Minibinder design against a MazG catalytic core domain protein

The target is the NTP pyrophosphohydrolase MazG putative catalytic core domain-containing protein from Mycobacterium dioxanotrophicus.

Target sequence: MDQENTMKDWEQPYTDAANEILREAESARAKFAPFNSSHEGYAVIAEELDELWDDVKGNDVPHAIEEAVQVGAMALRFIADMRAKYGRLSDGALARIAREAEADR

Starting binder sequence: SEADDALERRVLRIIREFVREVERSNLSKEEIGFLFVEKFQEMRREFRRHAEEHGGDRRRRRRRNRRLFRQLPRAYREALQ

Predicted structure:
Amino acid sequence: MDQENTMKDWEQPYTDAANEILREAESARAKFAPFNSSHEGYAVIAEELDELWDDVKGNDVPHAIEEAVQVGAMALRFIADMRAKYGRLSDGALARIAREAEADR
Amino acid sequence: SEADDALERRVLRIIREFVREVERSNLSKEEIGFLFVEKFQEMRREFRRHAEEHGGDRRRRRRRNRRLFRQLPRAYREALQ
Repeated sequence: MDQENTMKDWEQPYTDAANEILREAESARAKFAPFNSSHEGYAVIAEELDELWDDVKGNDVPHAIEEAVQVGAMALRFIADMRAKYGRLSDGALARIAREAEADR
Repeated sequence: SEADDALERRVLRIIREFVREVERSNLSKEEIGFLFVEKFQEMRREFRRHAEEHGGDRRRRRRRNRRLFRQLPRAYREALQ
């Protein structure tokens, strides 16, 4: 009944894109230190997004795809680096950080 | 370019202002992070304005903007040590 041995047509292009993003993130991590803060990570992601917008404005889809990979890779680094940084904190410290962020709203 | 040289001077001024504010103020690490983002946003606006006013080759503009941008995270990392 279930036909698990057949991949749907749309899954492979998504898998290929995800793998490209991962490879790029690994390449960047090999060259650069982890992000020091969410502030630094935000700026790096935003800079890549601005470059993507330039390519979109120019109807340059091939280069826009390359920049979209960069955006994804920097976002992946952000997630990994911030989790590693906060993973060294106790549960109580993480709760305090969350309360402080909530209070600043 | 004269326009490119002017952009570079304005962006380097932003970075210099970041460094000076960190040096003259007893900022926490969090405060330094907010200042960095504030200066980054100023830099983004300068890049955007210059592109709108002068146009030019996208690859050349990107290369210059990347070279200038990288100096701000570098200054930020130094401020955190």

All structures and outcomes here come from computed predictions of the interface, and none reflects a measured affinity.

Design 1. The edit is R62Q. In the starting binder, Arg62 of helix 3 lies against target Glu51, hydrogen bonds to its backbone, and forms salt bridges with target Asp55 and Glu67. The calculation favors the change, which becomes the running best. Gln62 keeps the backbone bond and hydrogen bonds to target Asp54 and Asp55, while binder Arg58 and Arg59 settle against target Asp60 and His63, respectively. A shorter, neutral side chain may fit better among the binder's crowded arginines.

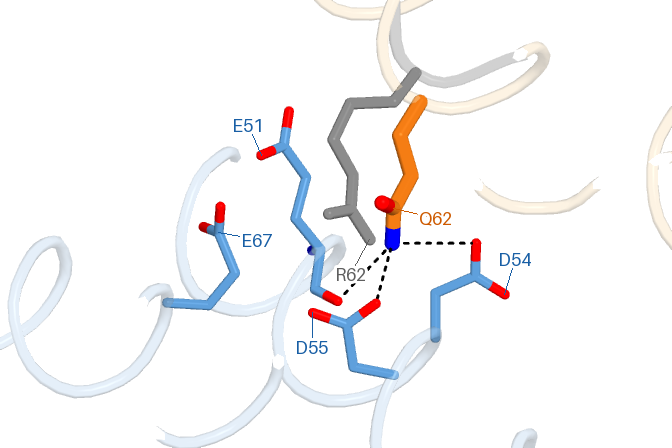
R62Q near target Glu51, Asp54, Asp55 and Glu67, with the old side chain gray, the new one orange and target residues blue. Throughout, dashed lines are the polar contacts of just the one model drawn; the text counts only contacts that most of the models share.

Design 2. Q41N shortens a helix 2 residue that hydrogen bonds to target Tyr42. This design is disfavored relative to the running best. Asn41 makes no lasting contact with the target, probably because the same amide, on a chain one carbon shorter, falls short of the tyrosine.

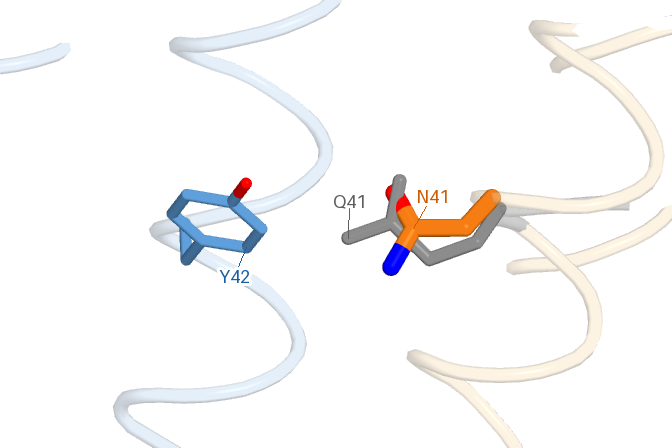
Q41N beside target Tyr42.

Design 3. R59A+P73Y changes helix 3, where Arg59 pairs with target Asp55 and rests against His63, and Pro73 only grazes target Glu40. The pair is disfavored by the calculation. Tyr73 hydrogen bonds to target Glu40 and lies against it and Val44, but Ala59 has no stable contact. Binder Phe36 also leaves target His39, and binder Phe40 leaves Tyr42. These losses may outweigh the tyrosine's gains, though the effects of the edits cannot be separated.

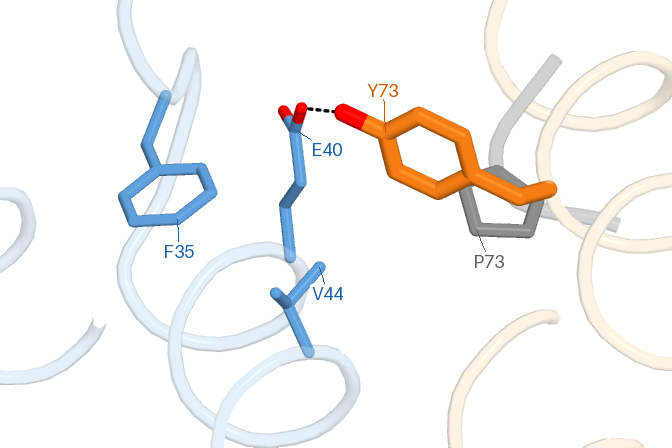
P73Y with target Phe35, Glu40 and Val44.

Design 4. V37T+R59H replaces Val37, which sits against target His39 from helix 2, and Arg59, the partner of target Asp55 and His63. The calculation disfavors the result. Thr37 and the backbone of binder Gly33 hydrogen bond to target His39, while binder His59 keeps the His63 contact without the salt bridge. The new bonds may not repay the loss of a charge and some nonpolar surface.

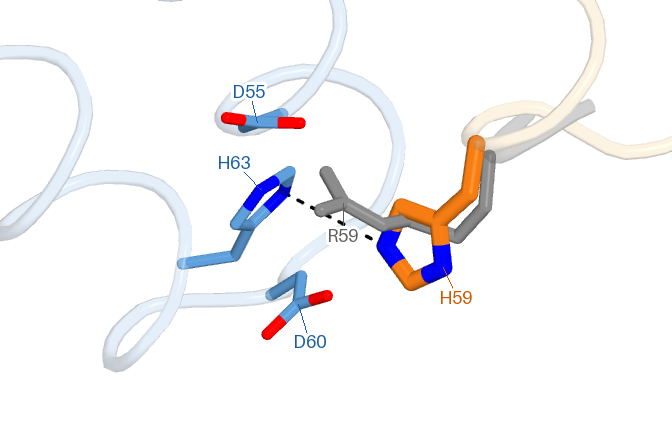
R59H with target Asp55, Asp60 and His63.

Design 5. The edits are R58I+F69N, both in helix 3. Arg58 lies along target Asp54, Asp55 and Asp60, forming salt bridges with the latter two, and Phe69 covers target Ala43, Val44 and Glu47. This combination is also disfavored. Ile58 touches only Asp54, and Asn69 only Glu47, to which it hydrogen bonds. Binder Arg59 picks up target Asp60, and binder Phe36 loses target Glu40. Placing a hydrocarbon among acids and an amide by a nonpolar patch plausibly mismatches both sites.

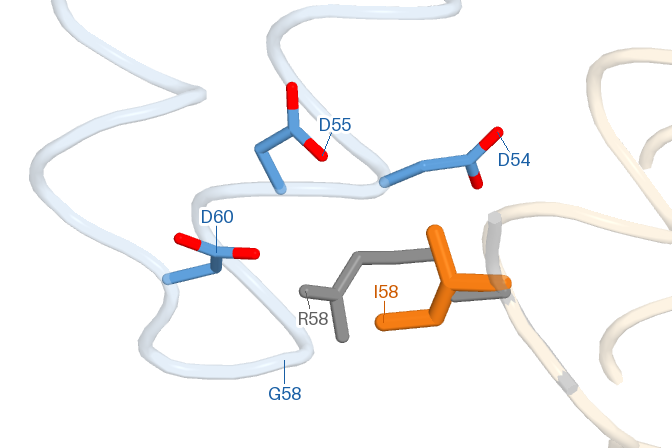
R58I with target Asp54, Asp55, Gly58 and Asp60.

Design 6. R61L+R77K alters helix 3 arginines that form salt bridges, Arg61 with target Asp54 and Arg77 with target Glu40. The calculation strongly disfavors the design and cannot place the binder reliably, so there are no new contacts to read. Lysine retains a positive charge and leucine does not, which makes position 61 the likelier cause, although neither edit is tested alone.

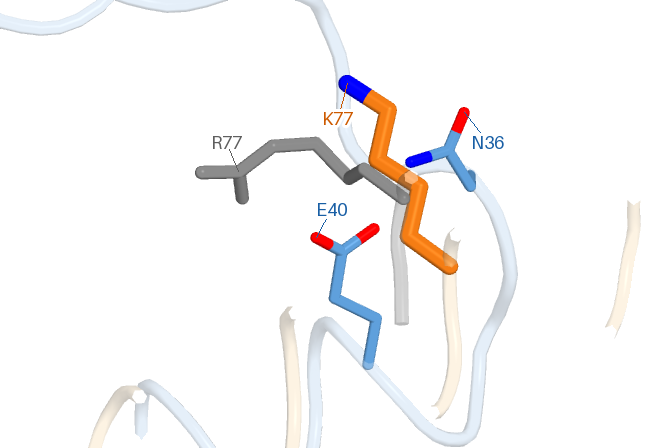
R77K near target Asn36 and Glu40.

Design 7. F40I+R44E changes helix 2, where Phe40 rests on target Tyr42, Ala43 and Ala46, and Arg44 pairs with target Asp50. The design is heavily disfavored, again without a trustworthy model of the complex. Glutamate would be expected to repel Asp50, and a branched isoleucine may cover the alanines less well than a flat ring.

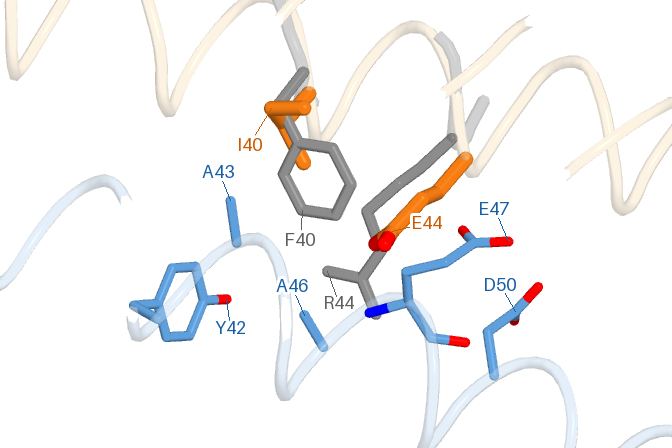
F40I+R44E with target Tyr42, Ala43, Ala46, Glu47 and Asp50.

Design 8. R44L+R59L puts leucine in place of Arg44, which pairs with target Asp50, and Arg59, which contacts target Asp55 and His63. The calculation disfavors this by a wide margin. Leu44 still touches Asp50 and Leu59 still touches His63, but neither can form a salt bridge. Binder Arg48 takes over the pairing with Asp50, while binder Gln41 loses its bond to target Tyr42 and binder Leu80 leaves target Asn36. Removing positive charge opposite such an acidic surface is a likely cost.

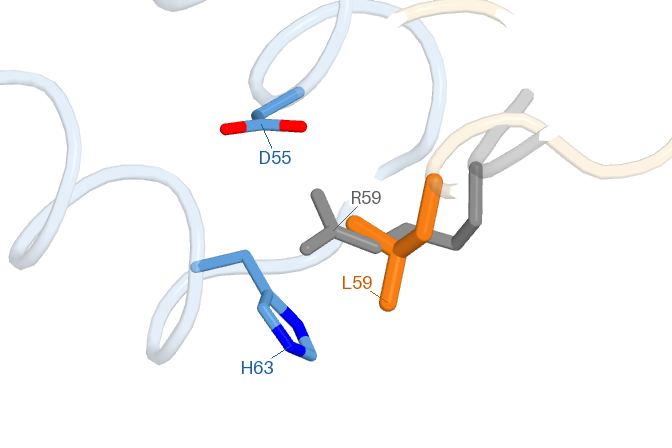
R59L with target Asp55 and His63.

Design 9. The edits are F34D+Q62R. Binder Phe34 only brushes target His39, and binder Gln62 hydrogen bonds to target Asp54, Asp55 and the Glu51 backbone. The pair is strongly disfavored. Asp34 hydrogen bonds to His39, and the restored Arg62 keeps the backbone bond and forms salt bridges with target Glu51, Asp54, Asp55 and Glu67. Binder Leu80 loses target Asn36. As in design 1, more salt bridges at position 62 do not mean a better prediction, though exchanging a ring for an acid at 34 may contribute too.

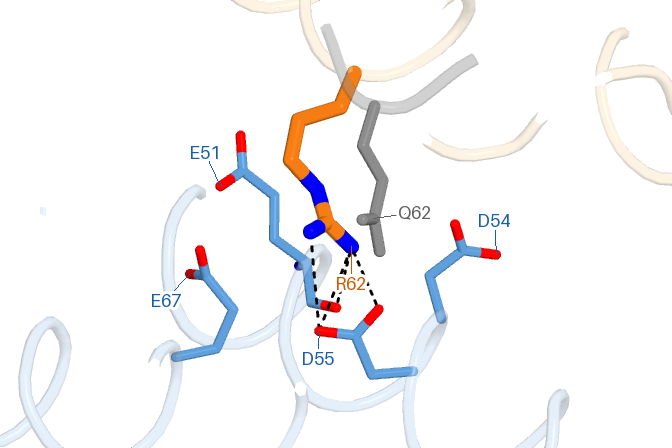
Q62R with target Glu51, Asp54, Asp55 and Glu67.

Design 10. F36Q+F69I replaces Phe36 of helix 2, which lies against target His39, Glu40 and Ala43, and Phe69, which covers target Ala43, Val44 and Glu47. The calculation sharply disfavors the change and finds no dependable binding arrangement. The rings converge on Ala43 from neighboring helices, so making one residue polar and the other smaller may undo the nonpolar center of the interface.

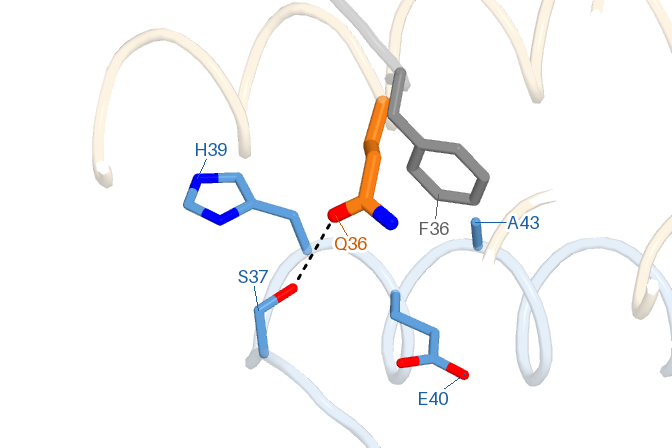
F36Q with target Ser37, His39, Glu40 and Ala43.

Design 11. F40Y adds a hydroxyl to the binder ring that contacts target Tyr42, Ala43 and Ala46. This edit is strongly disfavored. Tyr40 stays on the alanines and hydrogen bonds to the backbone of target Glu47, but loses Tyr42. The contacts do not fully explain so large a drop; the hydroxyl may be costly to bury or may push the ring out of position.

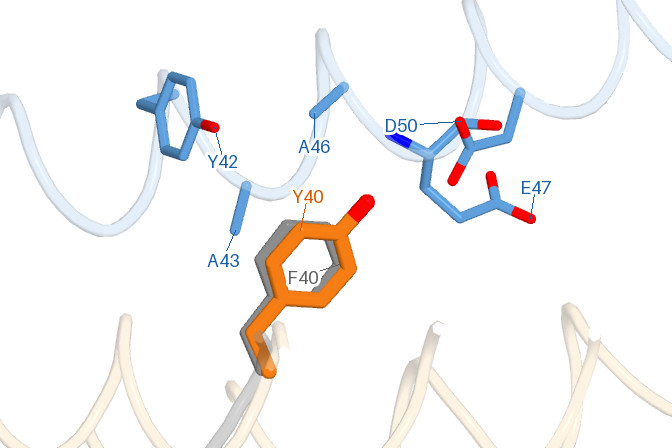
F40Y with target Tyr42, Ala43, Ala46, Glu47 and Asp50.

Design 12. F40L tries an aliphatic side chain in place of the same ring over target Tyr42, Ala43 and Ala46. The calculation disfavors it, though less severely than tyrosine. Leu40 keeps Tyr42 and Ala43 but gives up Ala46, which binder Arg44 now touches, and binder Leu80 leaves target Asn36. Leucine seems to have suitable chemistry but too little reach.

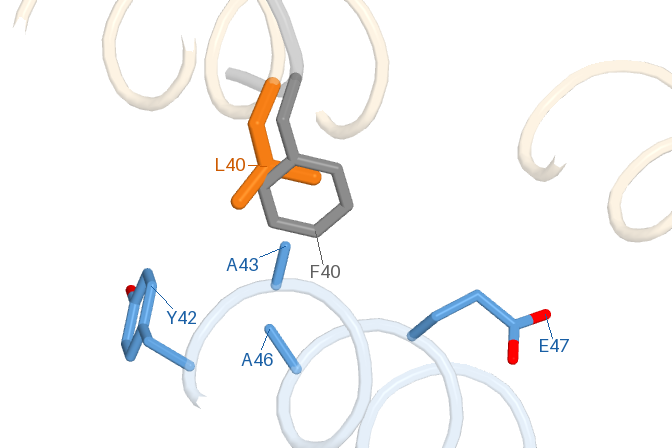
F40L with target Tyr42, Ala43, Ala46 and Glu47.

Design 13. F36M+P73L replaces Phe36, which meets target His39, Glu40 and Ala43, and Pro73, which skims target Glu40. The pair is strongly favored by the calculation and becomes the running best, carried forward along with R62Q. Met36 retains His39 and Ala43, Leu73 lightly touches target Glu40 and Val44, and binder Phe40 loses target Tyr42. These contacts do not account for the gain. Flexible methionine may fit more easily, and removing a proline may steady helix 3, but neither edit is isolated.

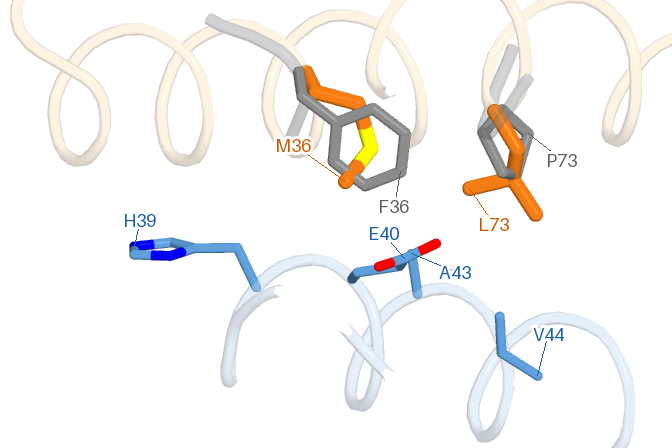
F36M+P73L with target His39, Glu40, Ala43 and Val44.

Design 14. R77N replaces the binder arginine paired with target Glu40. The calculation is essentially indifferent, and the running best stays. Asn77 hydrogen bonds to target Asn36 instead, suggesting that the salt bridge near the end of helix 3 is replaceable.

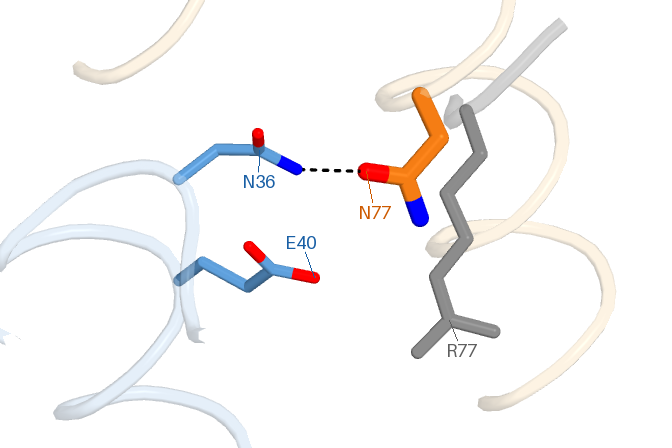
R77N with target Asn36 and Glu40.

Design 15. E30Y+R77A changes Glu30 of helix 2, in marginal contact with target His39, and Arg77, the partner of target Glu40. The result is about level with the running best and is not kept. Tyr30 leans on His39, Ala77 just reaches target Asn36, and binder Met36 gains contact with target Glu40. Either both positions matter little or their effects cancel.

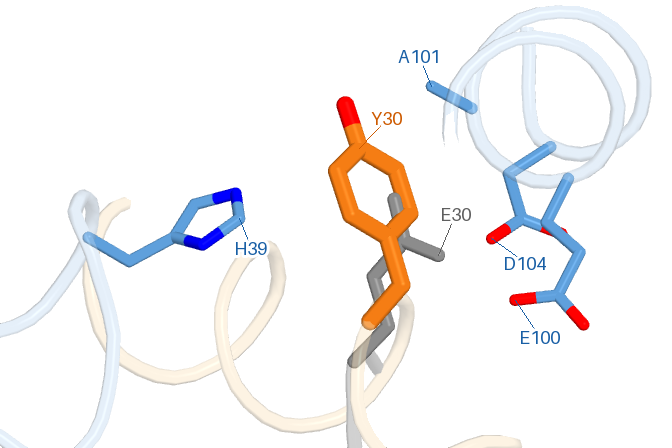
E30Y with target His39, Glu100, Ala101 and Asp104.

Design 16. R77Y puts a ring where binder Arg77 forms its salt bridge with target Glu40. It is neither favored nor disfavored, so arginine remains. Tyr77 lies against Glu40 and hydrogen bonds to it, while binder Met36 loses target His39. Position 77 appears to accept very different side chains, which fits the suspicion that R61L was the costly edit in design 6.

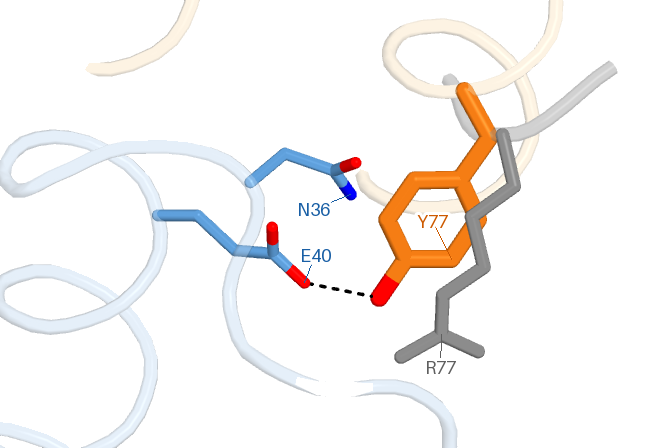
R77Y with target Asn36 and Glu40.

Design 17. The edits are R59L+F69Y. In the running best, Arg59 rests against target His63, and Phe69 spans target Ala43, Val44 and Glu47. The calculation strongly disfavors the pair. Leu59 keeps His63, whereas Tyr69 holds only Glu47. As with Asn69, a polar group may draw the side chain off the nonpolar patch, though the lost charge at 59 could also matter.

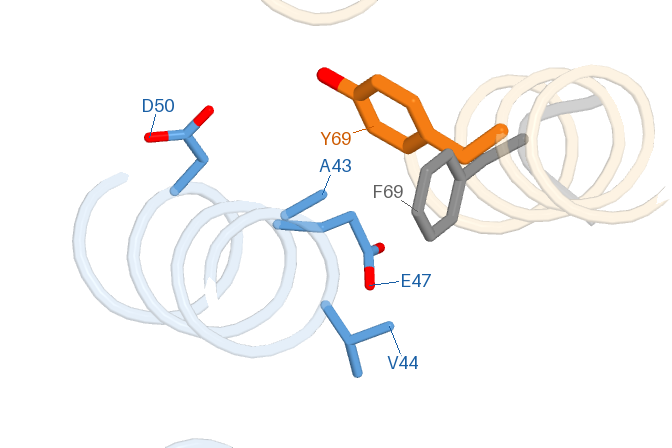
F69Y with target Ala43, Val44, Glu47 and Asp50.

Design 18. F40Y+R59Y replaces Phe40, now lying over target Ala43, Ala46 and Glu47, and Arg59, next to target His63. The design is disfavored. Tyr40 keeps the ring's contacts and hydrogen bonds to target Asp50 and the Glu47 backbone. Tyr59 keeps His63 and hydrogen bonds to target Asp60. The added bonds leave the decline unexplained, but design 11 suggests that the hydroxyl at 40 is again unwelcome.

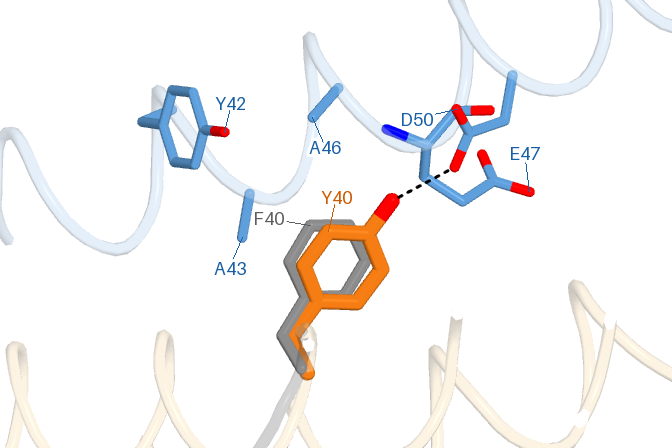
F40Y with target Tyr42, Ala43, Ala46, Glu47 and Asp50.

Design 19. F40W+F69Y enlarges Phe40, over target Ala43, Ala46 and Glu47, and Phe69, over target Ala43, Val44 and Glu47. The calculation disfavors this by a large margin. Trp40 keeps the same partners, but Tyr69 again loses Ala43 and Val44. Binder Arg44 presses against target Asp50, and binder Gln41 loses its bond to target Tyr42. The repeated shift at 69 points to the tyrosine, although tryptophan's bulk may share the cost.

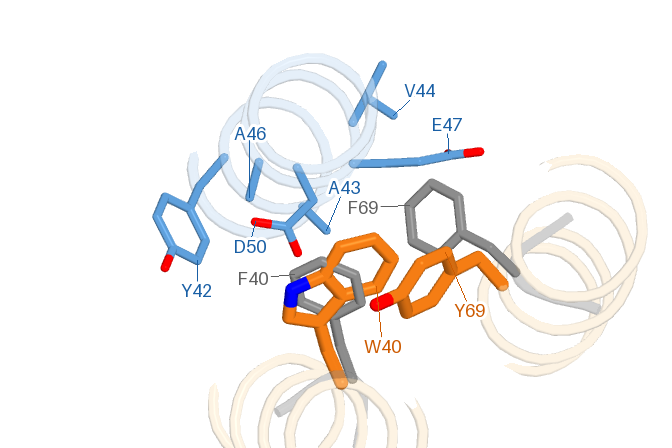
F40W+F69Y with target Tyr42, Ala43, Val44, Ala46, Glu47 and Asp50.

The best overall is design 13, which carries F36M+R62Q+P73L. It is strongly favored over the starting binder, and its interface is predicted with confidence.

Final binder sequence: SEADDALERRVLRIIREFVREVERSNLSKEEIGFLMVEKFQEMRREFRRHAEEHGGDRRRRQRRNRRLFRQLLRAYREALQ

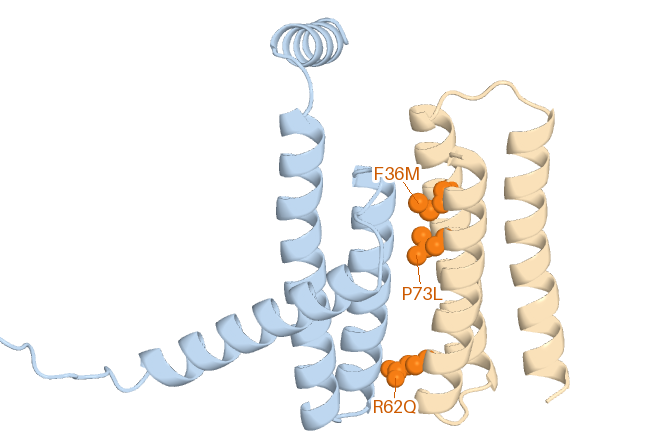
The final complex, with the target pale blue, the binder pale orange and side chains that differ from the start shown as orange spheres.

Against this target, the predictions favor a nonpolar center with polar and charged contacts around it. Binder Phe40 and Phe69 cover target Ala43, Val44, Ala46 and Glu47, and every design that replaces either is disfavored. Beside them, binder Met36 and Val37 meet the target around His39, with Met36 favored in combination with Leu73. At binder position 41, glutamine has the length to reach target Tyr42.

Along the target's acidic stretch, the predictions favor keeping binder Arg44 opposite Asp50, Arg61 opposite Asp54, Arg58 opposite Asp55 and Asp60, and Arg59 against His63, although each is tested only alongside another edit. Binder position 62 does better with neutral glutamine than with arginine, and position 77 tolerates varied side chains. The changes to avoid are shortening Gln41, stripping charge from the arginines along that stretch, and resizing the central phenylalanines or making them polar, even when that offers an extra hydrogen bond.